# Nanobody design against a response regulator receiver domain

Target, a response regulator receiver domain protein from Planctomycetota: MTKTLLDCGNCGPDFNSIRQMVKTNFGASVIQSHGTEDTLQILREKKIDLVTVNRKLDRDYTDGMEVIRAIKADPEVGSVPVMLVTNYEEHQEAAIKEGCVRGFGKLSVSDDSTRQLLEPFLANNQGQTDRQRKTQSNPQS

Starting nanobody (VHH): QVQLQESGGGLVQAGGSLRLSCAASGNKSGFAYMGWYRQAPGKEREFVAAISWGGDTNYADSVKGRFTISRDNAKNTVYLQMNSLKPEDTAVYYCASLTTFYWGQGTQVTVSS

Computed backbone of the complex, before any changes:
């Protein structure tokens, strides 16, 4: 099954960087949201494997922690893994206290540590990496 | 903040089995998502398996069907049952808190042919 990331509150270039990184590393799909209401609506309508939330939302500049609190307070969707996107450790620690898993920063999007951090949530059980596109008809596998 | 202690590694013949354990202590919020990574000599660390507090699991393709991750929430312990072991499974296996992105010292698994 292809995994799906919901990326909330990042501007176009940052959204595209995250989208390209997860597609390259995991073959994962990415859906964009911009605030609390559209994030919750998407979470109710679609199977989302991970949510990333920018610390400062791209459209209204409000605190992404408000989106995180709204997700975690919702009994239907609150169990979804959520990461805060920030370069600052104190923000990551605050997000973890609110029920997030450790996230990453925009400066580290291409780092191996970010790939390793995302792998438990986005690794595809059916798929191959782009480098290893062997089909299921391979008799050895 | 989080302490992780792996055990159960060793030498085993190909086709054999081992069970790894990871005892976790410290702040309970750090145990919501737990997992295993492994690193063979000269290779980058790779994901093996993950488990949520509620028991939802995810596996790397290379181990699916052979390895089973499980947890005992009362003991804050995570297990990796490794069956049908292959020489390619030889590595140091690391238990990890995925919530805090913290892991232990690792335990060596060596699969001989």
């Amino acid at each position: 099954m292809t995994k799906t990331l919901l990326d909330c509150g990042n501007c176009g270039p940052d959204f595209n960087s995250i989208r390209q990184m997860v597609k390259t590393n995991f073959g994962a799909s990415v859906i964009q949201s911009h605030g609390t209401e559209d994030t919750l609506q998407i979470l109710r309508e679609k199977k989302i494997d991970l949510v990333t939330v920018n610390r400062k939302l791209d459209r209204d500049y409000t605190d992404g922690m408000e989106v995180i609190r709204a997700i975690k307070a919702d009994p239907e969707v609150g169990s979804v893994p959520v990461m805060l996107v920030t370069n600052y450790e104190e923000h990551q620690e605050a997000a973890i206290k609110e029920g997030c898993v450790r996230g990453f920063g925009k400066l580290s999007v291409s780092d191996d540590s970010t790939r390793q951090l995302l792998e438990p949530f986005l690794a595809n059980n059916q798929g191959q990496t782009d480098r290893q596109r062997k089909t299921q008809s391979n008799p050895q596998s | 903040q989080v302490q992780l202690q792996e055990s159960g590694g060793g030498l085993v013949q190909a086709g054999g089995s081992l069970r790894l354990s990871c005892a976790a202590s410290g702040n309970k919020s750090g145990f919501a998502y737990m997992g295993w990574y492994r690193q063979a000599p000269g290779k980058e660390r790779e994901f093996v398996a993950a488990i949520s507090w509620g028991g939802d699991t995810n596996y790397a393709d290379s181990v699916k069907g052979r390895f089973t991750i499980s947890r005992d929430n009362a003991k804050n312990t995570v297990y990796l049952q490794m069956n049908s072991l292959k020489p390619e499974d030889t590595a140091v296996y690391y238990c990890a808190s995925l919530t805090t992105f913290y892991w232990g010292q690792g335990t060596q698994v060596t699969v001989s042919s």

The site includes the target helix carrying Q116, L117, P120 and F121, along with loops carrying P81, V101, R102 and N125. It offers nonpolar side chains to rest against and backbone groups for hydrogen bonding. In the starting design, binder residues Y37, F47, A50 and L98 gather around target P120. Binder Y33 lies against target P81, V101 and F121, while binder N58 and T99 hydrogen-bond to the target backbone.

All structures and binding outcomes here are computed, not measured. Numbering is sequential along each chain and follows no antibody scheme. Each round makes replacements in the template, meaning the best design so far.

## Round 1: Y33S

With Y33S, the nanobody is predicted to bind more weakly. The CDR1 tyrosine spans target P81, V101 and F121, a nonpolar patch that serine is probably too short and polar to cover. The variant has no reliably modelled pose, and the template keeps Y33.

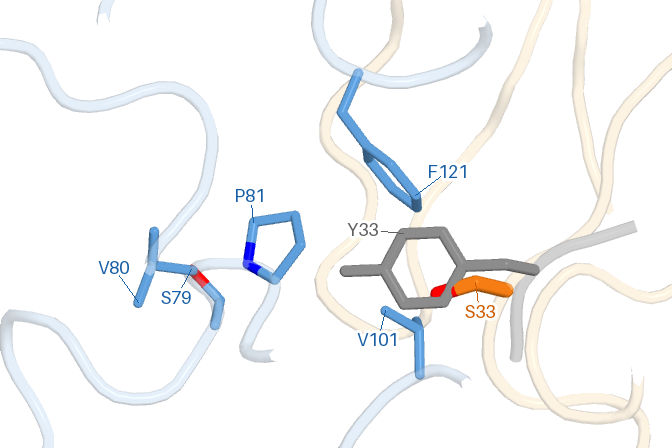
Y33S beside target P81, V101 and F121, with the old side chain in gray, the new one in orange and target residues in blue. Here and below, any dashes link polar atoms that lie close in one sampled model; the text goes by what most predictions agree on, which may be fewer bonds.

## Round 2: N58S+Y59G+L98Y

N58S+Y59G+L98Y is predicted to bind more weakly and is dropped. In the template, CDR2 residue N58 hydrogen-bonds to the backbone of target P120 and A123, binder Y59 grazes target N125, and CDR3 residue L98 rests on P120. A shorter serine might miss those backbone groups, but the variant's pose is uncertain and any of the three replacements could be responsible.

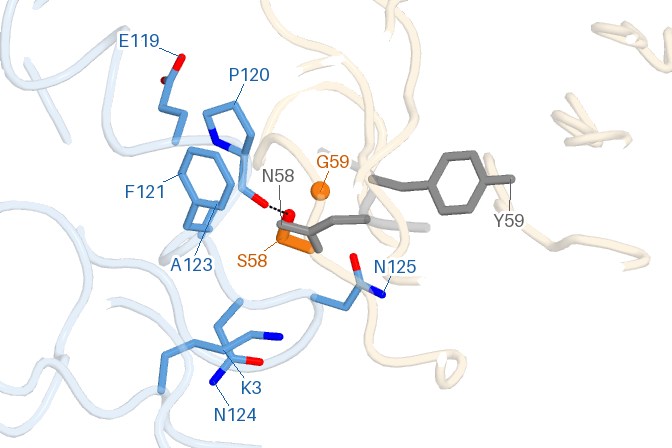
N58S and Y59G near target P120, A123 and N125.

## Round 3: L98F

L98F leaves predicted binding about the same. Phenylalanine sits against target P120 as leucine does, suggesting that either hydrophobic side chain can serve. Elsewhere, binder Y37 loses its contact with P120 and binder E44 loses its salt bridge to target R115, with no clear net cost. The template keeps leucine.

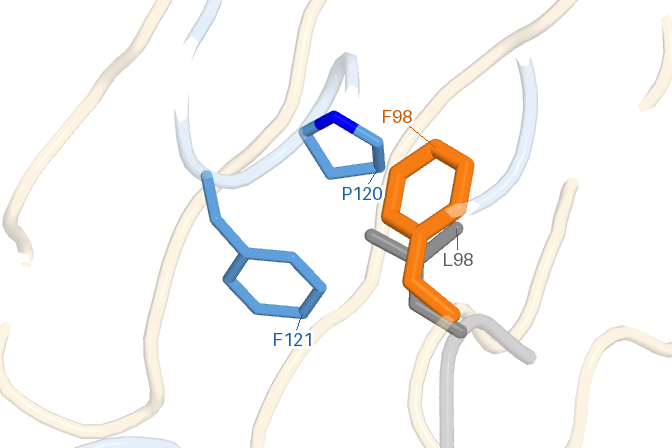
L98F beside target P120 and F121.

## Round 4: Y59W

The Y59W variant is predicted to bind more tightly and becomes the template. Tyrosine at this CDR2 position only brushes target N125, whereas tryptophan, in a shifted pose, lies along N125, Q126 and G127. The larger indole ring probably helps by offering a broad face to this polar loop, including the backbone left accessible at its glycine.

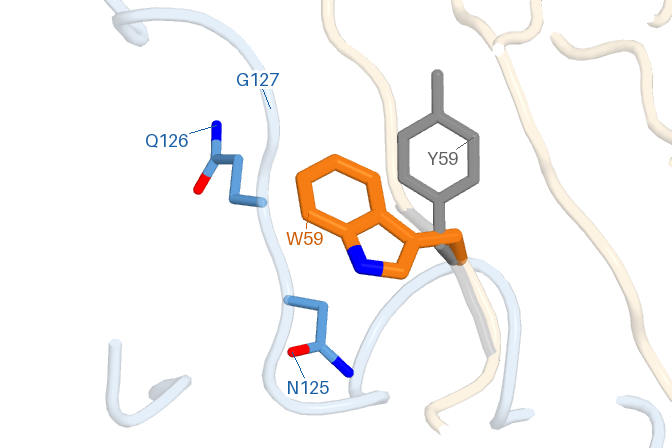
Y59W with target N125, Q126 and G127, the old binder overlaid on the new pose.

## Round 5: F101T

Predicted binding weakens with F101T. The CDR3 phenylalanine contacts target R102 and L117, but threonine reaches only R102. As the pose shifts, binder Y37 and R45 lose hydrogen bonds to target Q116, and binder T99 loses its backbone bond to R102. Hydrophobic contact with L117 may help hold this side of the interface in place, and the template is unchanged.

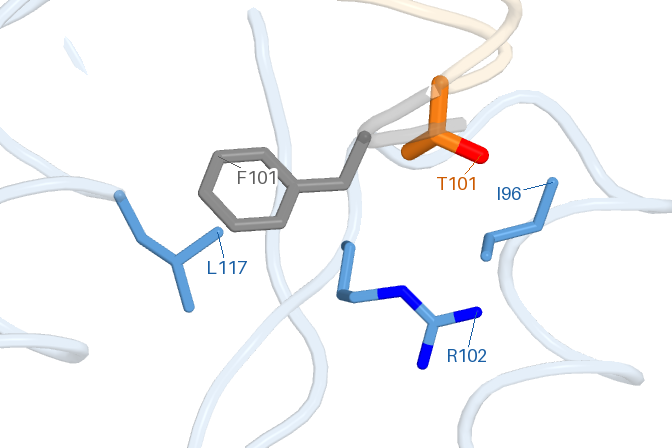
F101T with target I96, R102 and L117.

## Round 6: A32N

A32N is predicted to bind about as tightly as the template. Although the pose moves, neither alanine nor asparagine makes a lasting target contact from this CDR1 position, which fits the neutral result. The replacement is not adopted in this round.

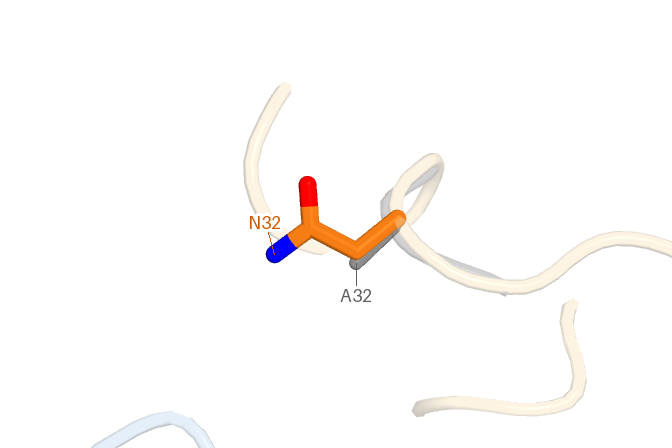
A32N, with the old binder overlaid on the new pose and no target residue near enough to draw.

## Round 7: S29I+A32N+F101L

Together, S29I+A32N+F101L give tighter predicted binding, and all three enter the template. In CDR1, I29 meets target K97, where serine had no stable contact, while N32 still has no partner. Binder L101 preserves the contacts with target R102 and L117.

In the shifted pose, binder Y33 gains hydrogen bonds to target K72 and the V80 backbone and gains contact with S79, but leaves F121. Binder Y37 loses its bond to target Q116, and binder E44 no longer sits near the like charge of target D112. Isoleucine could suit the hydrocarbon stem of K97, though the gain cannot be assigned to one replacement.

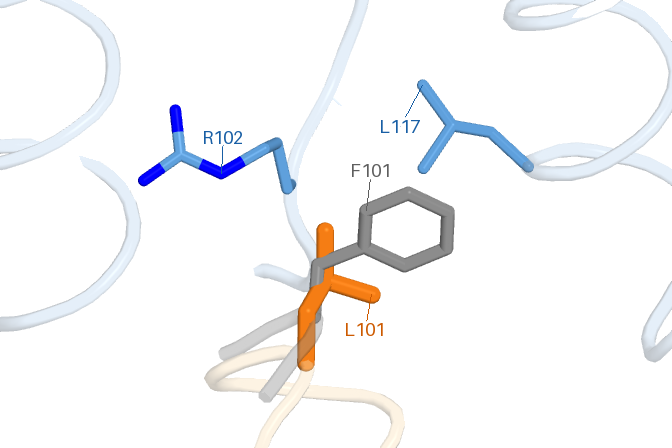
F101L beside target R102 and L117.

## Round 8: I29T+G54R+L101V

I29T+G54R+L101V is predicted to bind far more weakly, so the template stands. Binder T29 gives up the contact with target K97, and V101 only skims target R102 and L117. In CDR2, R54 makes as little contact with target S79 as glycine did, and the shifted pose takes binder Y33 off S79. Shortening two hydrophobic side chains is a plausible cause, although the added arginine may also contribute.

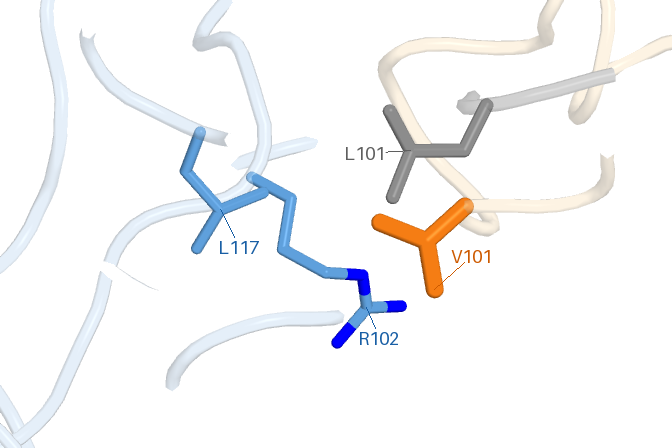
L101V beside target R102 and L117.

## Round 9: G30L+W53R

With G30L+W53R, the design is predicted to bind more tightly, and both replacements carry forward. L30 in CDR1 makes glancing contact with target I96. R53 in CDR2 has no steady partner, although the tryptophan it replaces lay against target G78 and S79.

These local contacts do little to explain the gain, which may come from the shift in pose. Binder Y33 returns to target F121, and binder T99 recovers its backbone hydrogen bond with target R102. In exchange, Y33 loses packing against target S79 and V80, and binder L101 leaves R102.

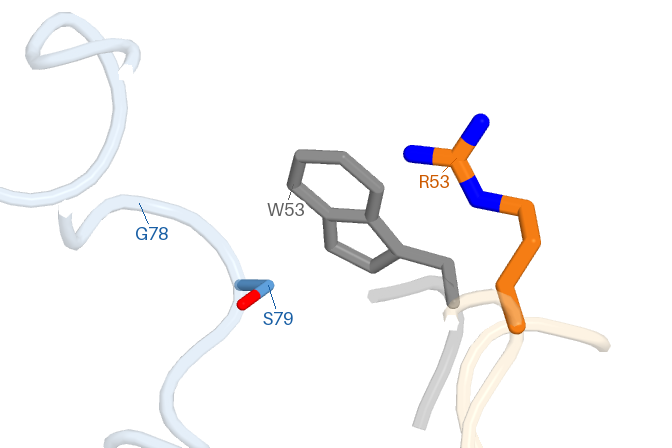
W53R with target G78 and S79.

## Round 10: Y33D+T99P+T100F

Predicted binding is far weaker for Y33D+T99P+T100F, and none is kept. The template's Y33 hydrogen-bonds to target K72 and the backbone of S79 and V80 while covering P81, V101 and F121. Aspartate would put a charge by that nonpolar patch. In CDR3, proline lacks the amide hydrogen that T99 may use to pair with target R102, and F100 adds bulk where threonine just reaches target I96. With no dependable pose, these remain possible causes.

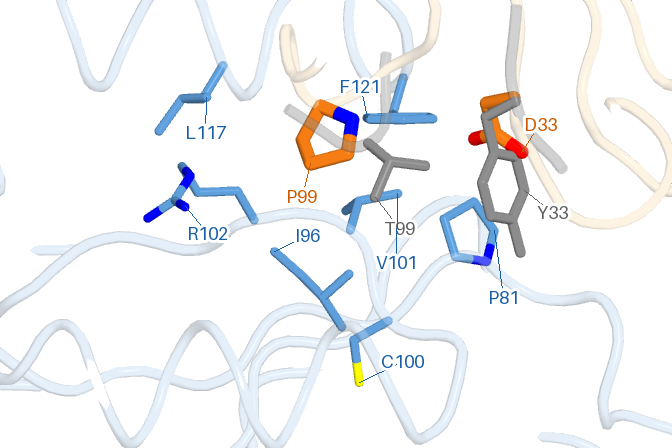
Y33D and T99P overlaid on the earlier design's pose, near target P81, I96, V101, R102 and F121.

## Round 11: L98H

L98H is predicted to bind far more weakly. The template's leucine nestles against target P120 and F121, and the histidine variant cannot be placed with confidence. Since phenylalanine is tolerated in round 3, albeit in an earlier template, histidine's polarity is a likelier problem than its ring shape. Leucine stays.

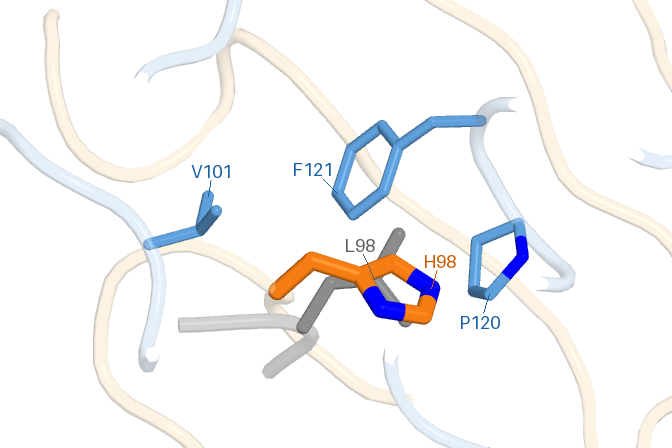
L98H with target V101, P120 and F121.

## Round 12: N32T+Y33I+N58I

The N32T+Y33I+N58I variant is predicted to bind far more weakly and is discarded. Binder N32 has only marginal contact with target G99, but Y33 and N58 both form hydrogen bonds, the latter with target K3 and the backbone of P120 and A123. Isoleucine side chains can make none of these bonds. That loss is a reasonable explanation, though no trustworthy pose is available to support it.

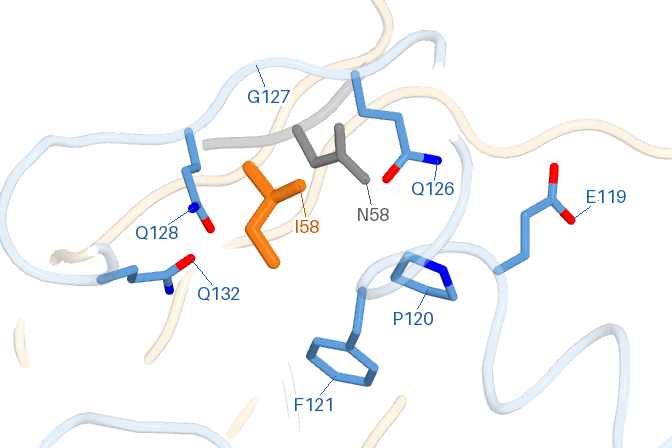
N58I near target E119, P120, F121 and Q126 to Q128.

## Round 13: L98G

L98G makes predicted binding much weaker, and the template is retained. Glycine removes the side chain that covers target P120 and F121, and it may also loosen CDR3. No convincing pose emerges. Alongside the phenylalanine and histidine results, this suggests that the position needs both bulk and nonpolar character.

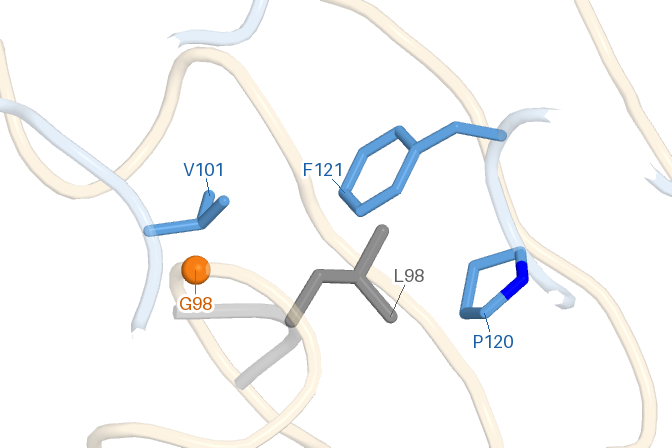
L98G with target V101, P120 and F121.

## Round 14: I29V+N58G+L98G

Far weaker binding is predicted for I29V+N58G+L98G, which is not kept. The replacements shorten the side chain lying on target K97 and G99, remove the amide that bonds to K3 and the target backbone, and strip the leucine from P120 and F121. The pose is unresolved. L98G is very damaging alone, so this round says little about the other two.

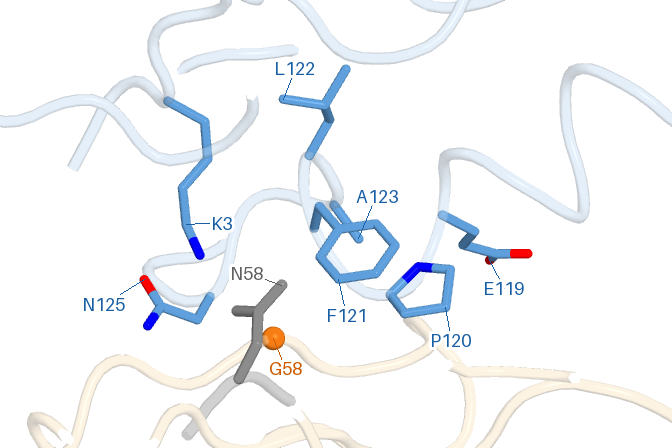
N58G near target K3, P120, A123 and N125.

## Round 15: L30V+W59F+L101F

L30V+W59F+L101F is predicted to bind far more weakly, leaving the template as it is. Binder V30 loses the light touch on target I96, and F59 grazes N125 but no longer A123. Binder F101 reaches target R102 and Q116 as well as L117, and in the shifted pose framework residues Y37 and E44 regain their interactions with target Q116, P120 and R115.

Meanwhile, binder I29 leaves target G99, and binder Y33 loses its hydrogen bonds to K72 and the V80 backbone. One reading is that these CDR1 contacts matter more than the framework contacts gained.

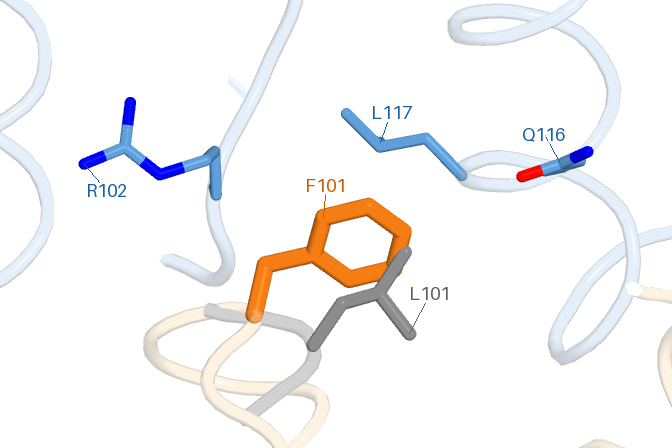
L101F beside target R102, Q116 and L117.

## Round 16: Y33V+L98I

With Y33V+L98I, predicted binding falls sharply, and neither is adopted. The pose shifts, but binder I98 still contacts target P120 and F121. Binder V33 keeps target V101 and F121 while losing P81 and all the tyrosine's hydrogen bonds. The contacts point to position 33, although a cost from isoleucine's different branching cannot be excluded.

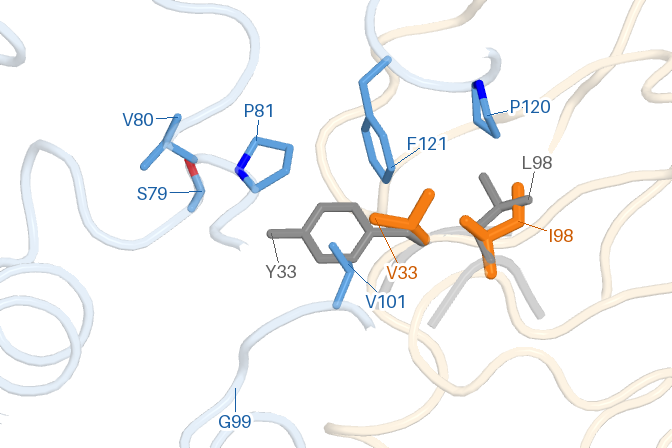
Y33V and L98I with target S79, V80, P81, V101, P120 and F121.

## Round 17: F31L

F31L is predicted to bind more tightly and becomes the template. Neither phenylalanine nor leucine holds a steady target contact at this CDR1 position, so the contacts do not explain the improvement. An indirect effect on loop shape is possible.

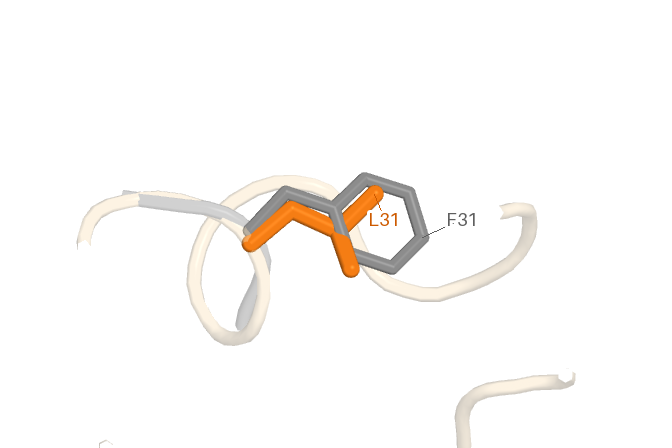
F31L, with no target residue close enough to draw.

## The best design

The best design overall carries S29I+G30L+F31L+A32N+W53R+Y59W+F101L. It has a confidently modelled interface and is predicted to bind far more tightly than the starting nanobody.

Final sequence: QVQLQESGGGLVQAGGSLRLSCAASGNKILLNYMGWYRQAPGKEREFVAAISRGGDTNWADSVKGRFTISRDNAKNTVYLQMNSLKPEDTAVYYCASLTTLYWGQGTQVTVSS

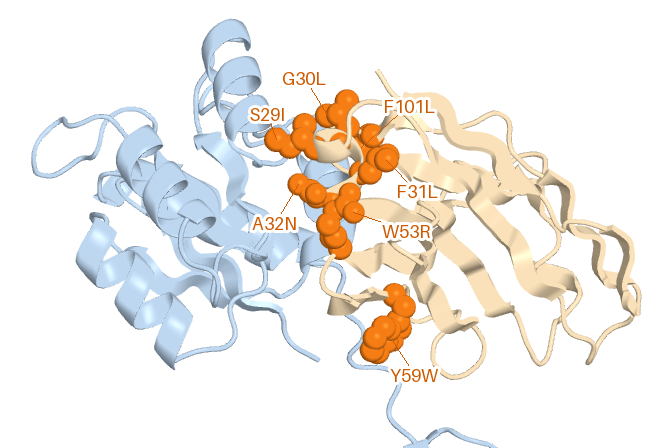
The final complex, with the target in pale blue, the binder in pale orange and side chains that differ from the start as orange spheres.

## What this target wants from a binder

The predictions favor an interface built on binder positions 33 and 98. Tyrosine suits 33, where it covers target P81, V101 and F121 and hydrogen-bonds to K72 and the S79 and V80 backbone. Position 98 needs a substantial hydrophobic side chain, such as leucine, against target P120 and F121, with binder F47 and A50 also enclosing P120.

Around this core, the favored design has tryptophan at 59 against target N125, isoleucine at 29 against K97 and G99, and leucine at 101 against Q116 and L117. Binder N58 hydrogen-bonds to target K3, N125 and the P120 backbone, binder T99 pairs backbones with target R102, and binder D61 bonds to the backbone of target G127 and Q128. Of these choices, only W59 is shown to help by a single replacement.

The predictions argue against giving up the tyrosine at 33, putting histidine or glycine at 98, or shortening 101 until it loses target L117. They also favor judging the whole pose, since added contacts can accompany weaker predicted binding and a residue with no steady contact can still matter.